# Mutational analysis of a minibinder against a Streptomyces DUF6907 domain-containing protein

Target, a DUF6907 domain-containing protein from Streptomyces (possibly a single domain of it): MNTNENLSPAAVTSAKVRAVLAGVPQQPTTEQVDRWDATDRPIPFSLTSAAEQLPRRATVSVRGVLVDVQCPSWCVSPHTEKLNFIEDLTHTGEAISLPVRQFDGSVEQVLTAQLVQWPFADKSEPYMSVDADGSGECNEYHGPAGLAFADQLVAHAERIRAEVAKLNGGRS

Starting minibinder, 77 residues: MSEEELREVLRELISLHAKKKPGQPGLFMIPEFDGRAFVIEANLLTGNPVIYEVISDDYNDYKPASPEDAERLSALL

The predicted pose of the binder on its target:
């Protein structure tokens, strides 16, 4: 065993467990087990901000069992929900929205984009999720498609600027 | 949670972990089993789980599970 995943950032609980048990004999005697049971001594708790900085680790509850998971750097989910199936676990990035004024003066958020991943689903590659019209119906943009969508938005914005510029060009 | 339900959850979790991270053991904490908490390090490919009992209220202290507890928990896997 060397530098594999059991020491990864997603395994905060795993790292702590391994650190505590690094010196445990392969087969502790009954006397050793009884002594440890009677000691009630906490391990050295060295939870520092540096150990939790990057990448983030989370503990997820699945029907009462706690599972350590590694979050991608962009995930902002607190992972506080209780899941019935680990396949329902999602990583979600910061939501980016465009505020648009409605006819009645209210502001609605449209073109809401965020990175999404379902790490335990059959298709686990991250993608960009976009709710274009605020309906809650999202499109998935995989690989370069997200950049292409962003390019379309830029082009559309330039078209709008060109139309607005006609107002400043006077009364021709 | 019954032992049958715990078995179902653990088998599902361990199986999916093995599928997504082959060759790497996963860590699974059982917060309550007979009033005590346990951590299981398991990999279906090896078939030899390592089981620890949590001995502190902040879940930061562990000891090897007793042979009786380890046998009972291993039987769920």
């Amino acid at each position: 065993m060397n530098t594999n995943e059991n020491l990864s950032p997603a395994a905060v609980t795993s790292a702590k467990v391994r650190a505590v048990l690094a010196g445990v004999p392969q087969q502790p005697t009954t006397e050793q087990v009884d002594r440890w049971d009677a000691t009630d001594r906490p391990i050295p708790f060295s939870l520092t901000s540096a150990a939790e900085q990057l990448p983030r680790r989370a503990t997820v509850s699945v029907r009462g069992v706690l599972v350590d998971v590694q979050c991608p750097s962009w995930c902002v989910s607190p992972h506080t929900e209780k899941l019935n199936f680990i396949e329902d676990l999602t990583h979600t990035g910061e939501a980016i929205s465009l505020p648009v004024r409605q006819f009645d003066g209210s502001v609605e958020q449209v073109l809401t984009a965020q990175l999404v991943q379902w790490p335990f689903a059959d298709k686990s590659e991250p993608y960009m999720s976009v709710d274009a019209d605020g309906s809650g119906e999202c499109n998935e943009y995989h690989g370069p498609a997200g950049l292409a969508f962003a390019d379309q938005l830029v082009a559309h914005a330039e078209r709008i600027r060109a139309e607005v510029a006609k107002l400043n060009g006077g009364r021709s | 949670m019954s032992e049958e339900e715990l078995r179902e959850v653990l088998r599902e979790l361990i199986s999916l972990h093995a599928k997504k991270k082959p060759g790497q053991p996963g860590l699974f904490m059982i917060p309550e089993f007979d009033g005590r908490a346990f951590v299981i390090e398991a990999n279906l490919l090896t078939g030899n789980p390592v089981i620890y009992e949590v001995i502190s209220d902040d879940y930061n202290d562990y000891k090897p599970a007793s042979p009786e507890d380890a046998e009972r928990l291993s039987a769920l896997l």

The site centres on target residues V62 to V67, a largely hydrophobic stretch of strand and loop. The binder's first helix covers it with V9, L10 and L13, while binder E12 forms a salt bridge with target R63. Further along this helix, L16 meets target I86 and E87, and K20 reaches target F120 and A121. In the binder's first strand, F28 rests against target V67, and M29 pairs with target L66 through backbone hydrogen bonding.

All structures and binding effects described here are model predictions, and experiments could give different results. Each mutant is made from and compared with the working design, the best sequence up to that point. Mutations always refer to the binder.

## 1. V9→Q/L13→W/K63→H

V9→Q/L13→W/K63→H is predicted to impair binding and is not kept. In the starting design, V9 lies against target R63 and V65, L13 sits among target V62, V65, V67 and I86, and K63 has no stable contact. The mutant cannot be placed reliably on the target. A polar glutamine and a bulky tryptophan may fit this aliphatic patch poorly, although their effects cannot be separated.

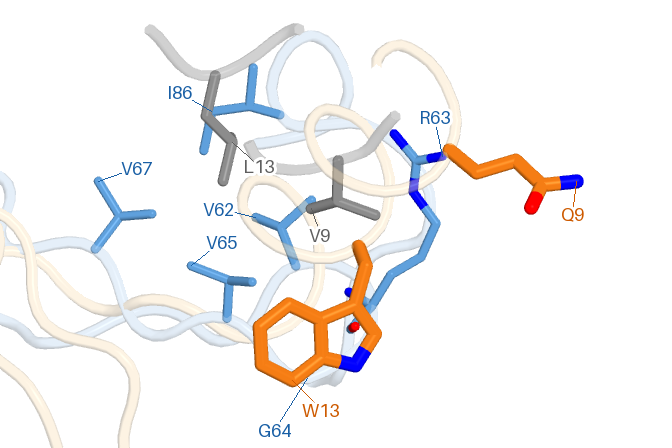
L13→W and V9→Q overlaid on the earlier pose, with old side chains in gray, new ones in orange and target residues, including V62, V65, V67 and I86, in blue. These views use one predicted model apiece and draw its polar contacts as dashes; the text follows the consensus of the predictions, so the two can differ.

## 2. V50→D

V50→D is expected to enhance affinity, and the mutant becomes the working design. Position 50, in the binder's third strand, makes no persistent target contact as either valine or aspartate. The binder shifts on the target, but direct contacts do not explain the gain.

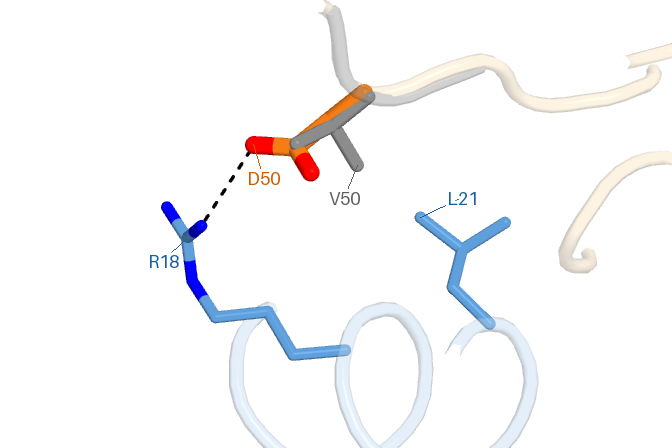
V50→D with target R18 and L21, the old binder overlaid on the new pose.

## 3. G26→Q/F28→R/Y59→V

For G26→Q/F28→R/Y59→V, the predicted effect is positive, and all three mutations are carried forward. Where F28 touched target V67, R28 lies against target D68, forming a salt bridge and a backbone hydrogen bond with it. Positions 26 and 59 stay out of contact.

The strand pairing also rearranges as the pose shifts. Backbone bonds from binder L27 to target D68 and from binder M29 to target L66 disappear, and binder I30 now pairs with L66. Binder M1 gains contact with target R63, while binder L10 loses target V65. Charge complementarity and the new pairing plausibly account for the benefit, though F28→R is not tested alone.

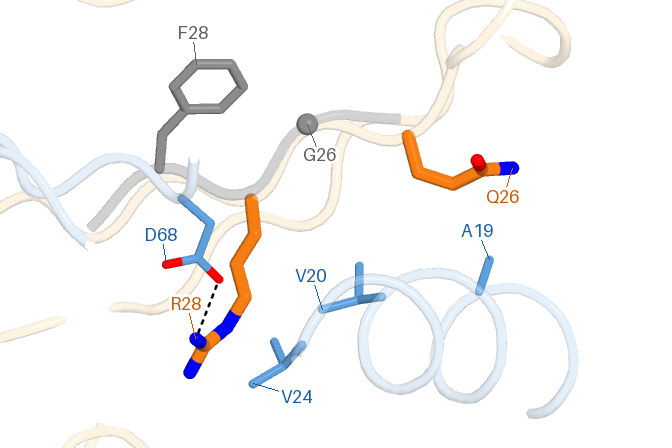
F28→R and G26→Q with target A19, V20, V24 and D68.

## 4. L6→I/E8→T/E12→L/R28→K

L6→I/E8→T/E12→L/R28→K is predicted to destabilize the complex severely and is discarded. L6 only grazes target V65 and E8 has no stable partner, but E12 and R28 form salt bridges with target R63 and D68, respectively. Leucine cannot make such a bridge, and lysine keeps the charge of arginine without its broad guanidinium group. Altering both positions together may be costly, but the mutant has no reliable pose in which to check this.

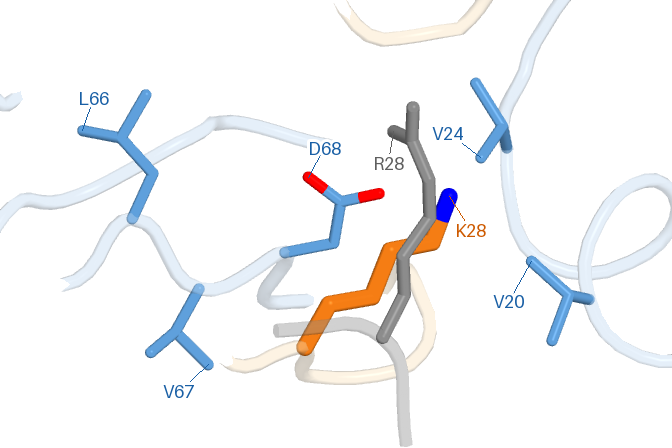
R28→K overlaid on the earlier pose, with target L66, V67 and D68.

## 5. M29→I/P31→L/N60→G

M29→I/P31→L/N60→G is expected to reduce affinity sharply, so the working design stands. M29 lightly brushes target V65 to V67, P31 rests on target V65, and N60 is outside the interface. No dependable binding mode emerges for the mutant. Because positions 29 and 31 flank binder I30, adding a branched side chain and removing a rigid proline could disturb its pairing with target L66.

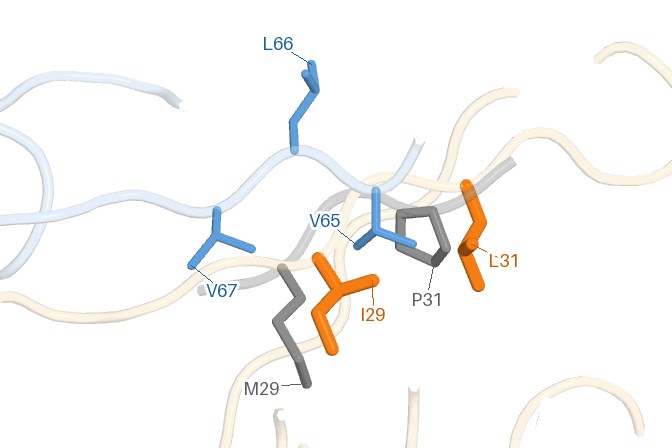
M29→I and P31→L overlaid on the earlier pose, with target V65, L66 and V67.

## 6. E71→K

E71→K is predicted to leave binding essentially unchanged and is not adopted. Neither side chain at this position in the second helix engages the target, consistent with a tolerated charge reversal. The pose shifts and binder Q24 gains a hydrogen bond to target Q70, without evident benefit.

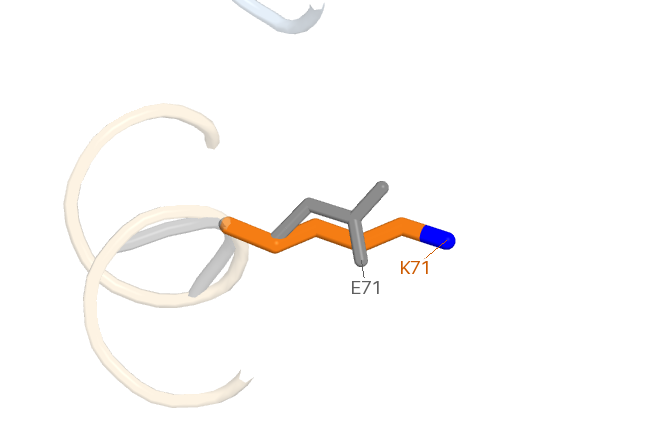
E71→K, with no target residue near enough to be drawn.

## 7. R28→H

The predicted effect of R28→H is negative, and arginine is retained. In a shifted pose, histidine still touches target D68 and preserves the backbone hydrogen bond, but the salt bridge is gone. Histidine is shorter and mostly uncharged at neutral pH, so this single mutation suggests that charge pairing with D68 adds to what the backbone provides.

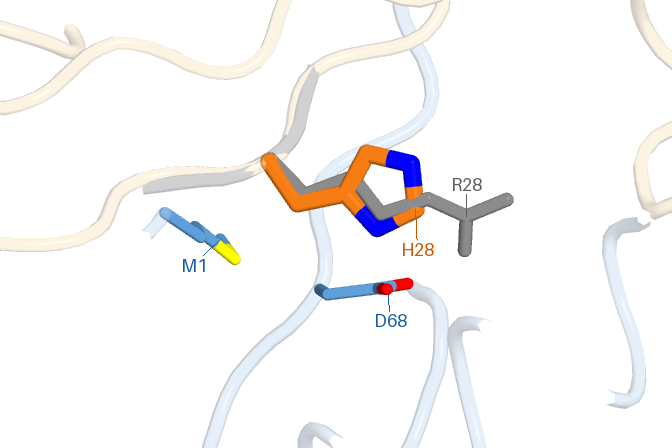
R28→H with target M1 and D68.

## 8. L16→I

L16→I is predicted to stabilize the complex and enters the working design. Isoleucine keeps the contacts of leucine with target I86 and E87 and, as the pose adjusts, also reaches target F120. The two side chains are equal in size and similarly hydrophobic, so the gain probably reflects a better match of shape.

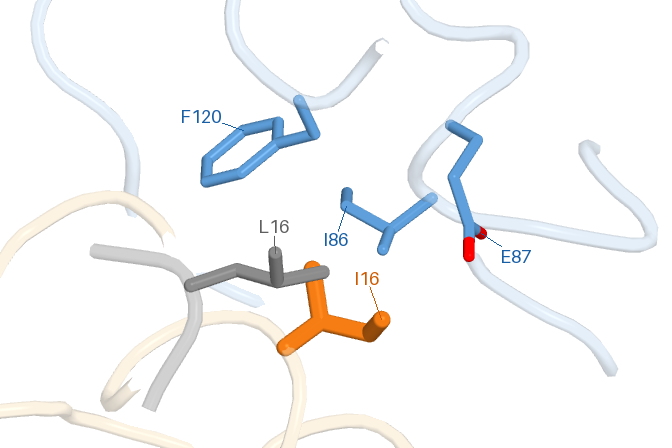
L16→I with target I86, E87 and F120.

## 9. E12→R/L13→I/H17→Y/N60→S

E12→R/L13→I/H17→Y/N60→S is predicted to improve binding, and the whole set is kept. E12 bridged to target R63 but also lay near the like charge of target E87. In the shifted pose, R12 forms a salt bridge with E87 and lies against target F85. Y17 settles against target F120, which H17 only skimmed. I13 keeps target V62, V65 and V67 but gives up I86, and position 60 remains unengaged.

Turning repulsion into attraction at E87 and covering F120 more fully are both plausible contributors, but no single mutation can be credited.

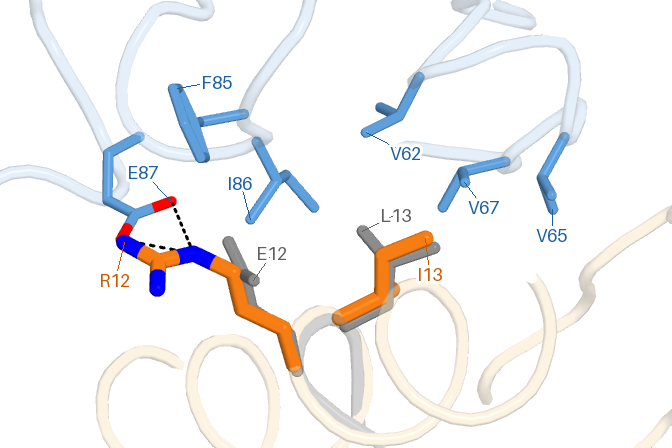
L13→I and E12→R with target V62, V65, V67, F85, I86 and E87.

## 10. E5→D/L10→M/E41→D/A65→E

With E5→D/L10→M/E41→D/A65→E, the predicted effect is strongly negative, and none of the mutations is kept. In the working design, L10 is again in contact with target V65, E5 only brushes target R63, and E41 and A65 lack stable partners. The mutant's placement is uncertain. A flexible methionine may cover V65 less well, but the contacts do not clearly explain so large a loss.

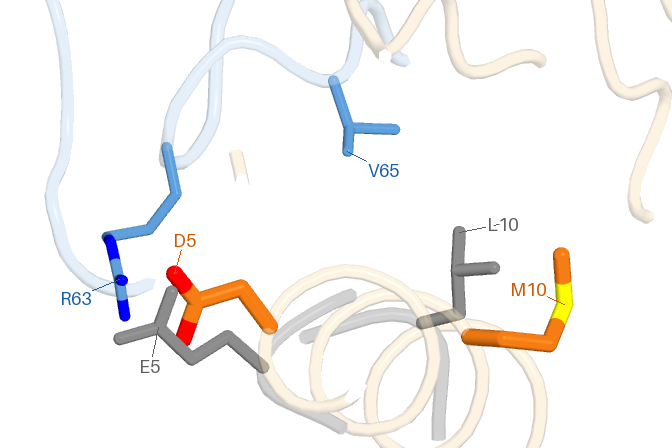
L10→M and E5→D overlaid on the earlier pose, with target R63 and V65.

## 11. I13→L/E41→D/N48→Q/L77→F

I13→L/E41→D/N48→Q/L77→F is expected to reduce affinity and is set aside. The restored leucine regains target I86 alongside V62, V65 and V67, yet the binder adopts a different pose. The other positions have no lasting contact before or after. Since leucine served at position 13 in earlier working designs, the loss may arise indirectly from the accompanying mutations.

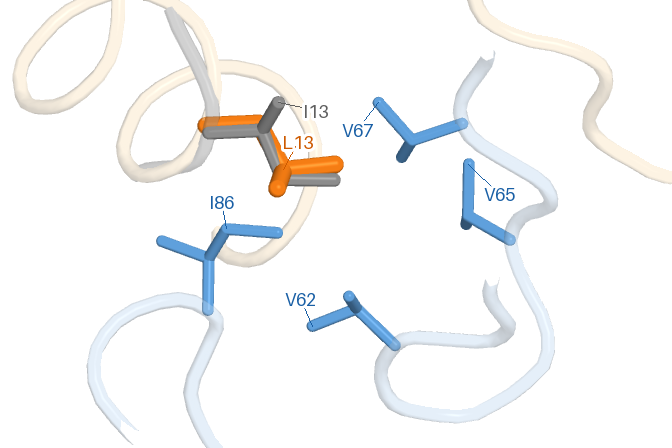
I13→L with target V62, V65, V67 and I86.

## 12. E41→L/P49→V/A65→M/A70→Y

E41→L/P49→V/A65→M/A70→Y is predicted to impair binding greatly, leaving the working design unchanged. None of these positions consistently touches the target in either design, although the mutant docks differently. Direct contacts offer no explanation; losing a loop proline and adding hydrophobic bulk might alter the scaffold that supports the interface.

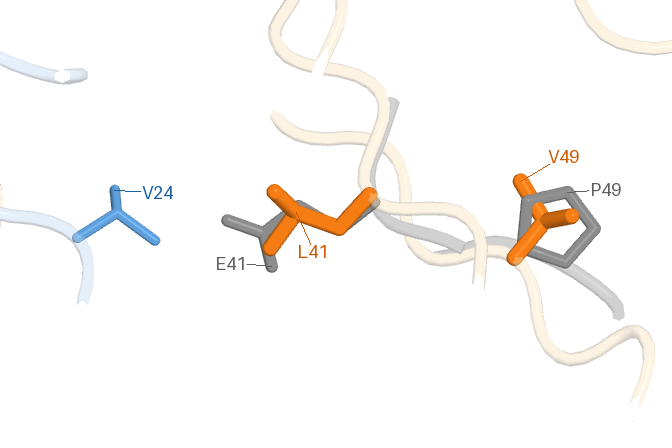
P49→V and E41→L with target V24.

## 13. P25→N/L27→Q/L44→D/S74→N

P25→N/L27→Q/L44→D/S74→N is predicted to destabilize the complex substantially and is dropped. Of the original residues, only L27 reaches the target, touching V67 lightly. Glutamine loses this contact, and the binding mode changes. So slight a contact seems insufficient to explain the result, and exchanging a proline and two leucines for polar residues may instead unsettle the first strand and the binder's loops.

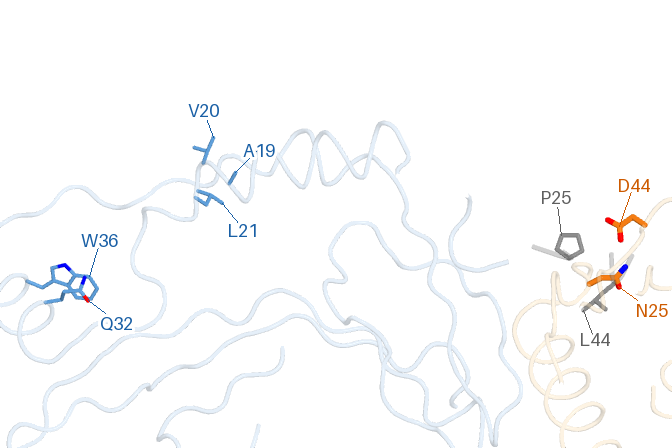
P25→N and L44→D with target A19, V20, L21, Q32 and W36.

## 14. I16→N/L45→I/S74→F

I16→N/L45→I/S74→F is expected to reduce affinity greatly and is not carried forward. I16 spans target I86, E87 and F120, whereas L45 merely grazes target L21 and S74 has no stable contact. The mutant yields no trustworthy pose. Placing a polar asparagine between the hydrophobic I86 and F120 is the likeliest cause, although the other mutations may contribute.

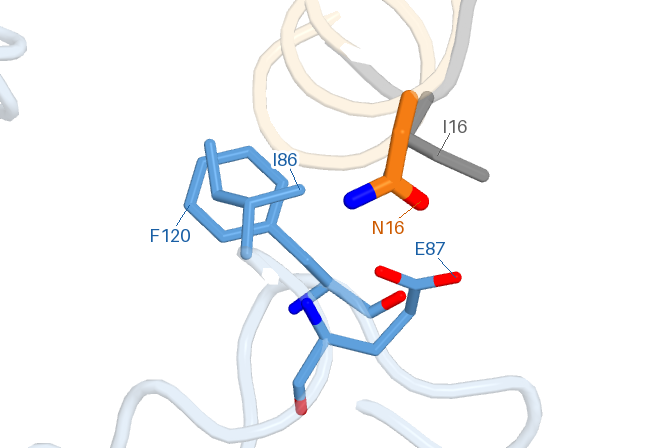
I16→N overlaid on the earlier pose, with target I86, E87 and F120.

## 15. R11→V/N48→I/P67→L

The predicted effect of R11→V/N48→I/P67→L is roughly neutral, so the working design is retained. None of the original residues engages the target steadily, and neither does V11. After a shift in pose, I48 brushes target A10 and L67 brushes target L7. These glancing hydrophobic contacts appear too slight to matter.

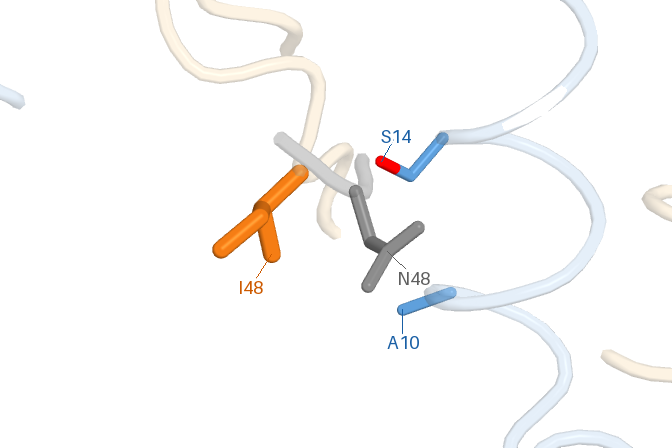
N48→I with target A10 and S14.

## 16. R11→M/K21→L/L44→E/L77→H

R11→M/K21→L/L44→E/L77→H is predicted to impair binding severely and is rejected. The binder takes up a different pose, but L21 lies against target F120 as K21 did, and the other positions remain out of contact. These contacts therefore do not explain the loss. Mutant 13 also replaces L44 with an acidic residue, which hints at an indirect role for this leucine, though neither mutant isolates it.

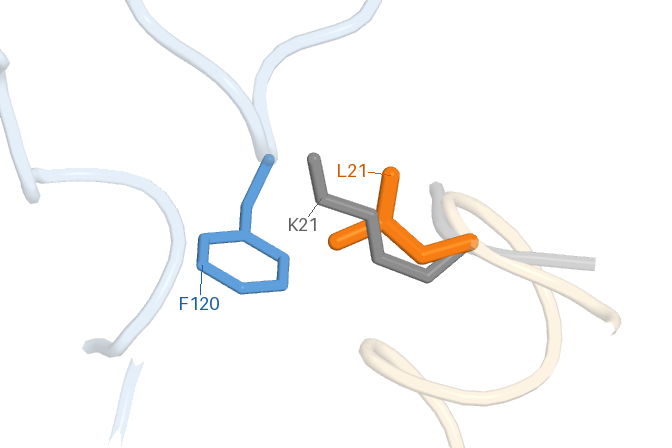
K21→L with target F120.

## Final design and preferences of the target

The best design is mutant 9, which carries E12→R/L13→I/L16→I/H17→Y/G26→Q/F28→R/V50→D/Y59→V/N60→S relative to the start. Together these mutations are predicted to improve binding greatly, and the interface is modelled with confidence.

Final sequence: MSEEELREVLRRIISIYAKKKPGQPQLRMIPEFDGRAFVIEANLLTGNPDIYEVISDDVSDYKPASPEDAERLSALL

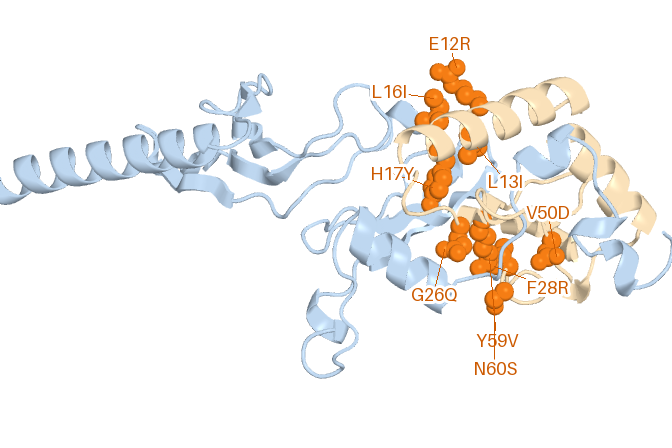
The final complex, with the target in pale blue, the binder in pale orange and side chains that differ from the start as orange spheres.

The predictions favor a binder helix that covers two hydrophobic areas. Aliphatic residues at binder positions 9, 10 and 13, assisted by P31, cover the patch formed by target V62, V65 and V67. Around target F120, isoleucine is preferred to leucine at binder position 16, accompanied by an aromatic Y17 and the long side chains of K20 and K21. Binder K20 also hydrogen bonds to target S124 and the backbone of target A121.

Beside the helix, the predictions favor a strand whose backbone pairs with target D68 and L66 through binder positions 28 and 30. Arginine suits the acidic residues of the site, with binder R28 facing D68 and binder R12 facing E87, although only R28 is supported by a single mutation.

Histidine at position 28 is disfavored. Combined mutants suggest, less firmly, avoiding polar residues at 9 and 16, tryptophan at 13, changes on either side of I30 and acidic residues at 44. Positions without direct contacts also need care, since V50→D is predicted to help while several sets of scaffold mutations are predicted to weaken binding greatly.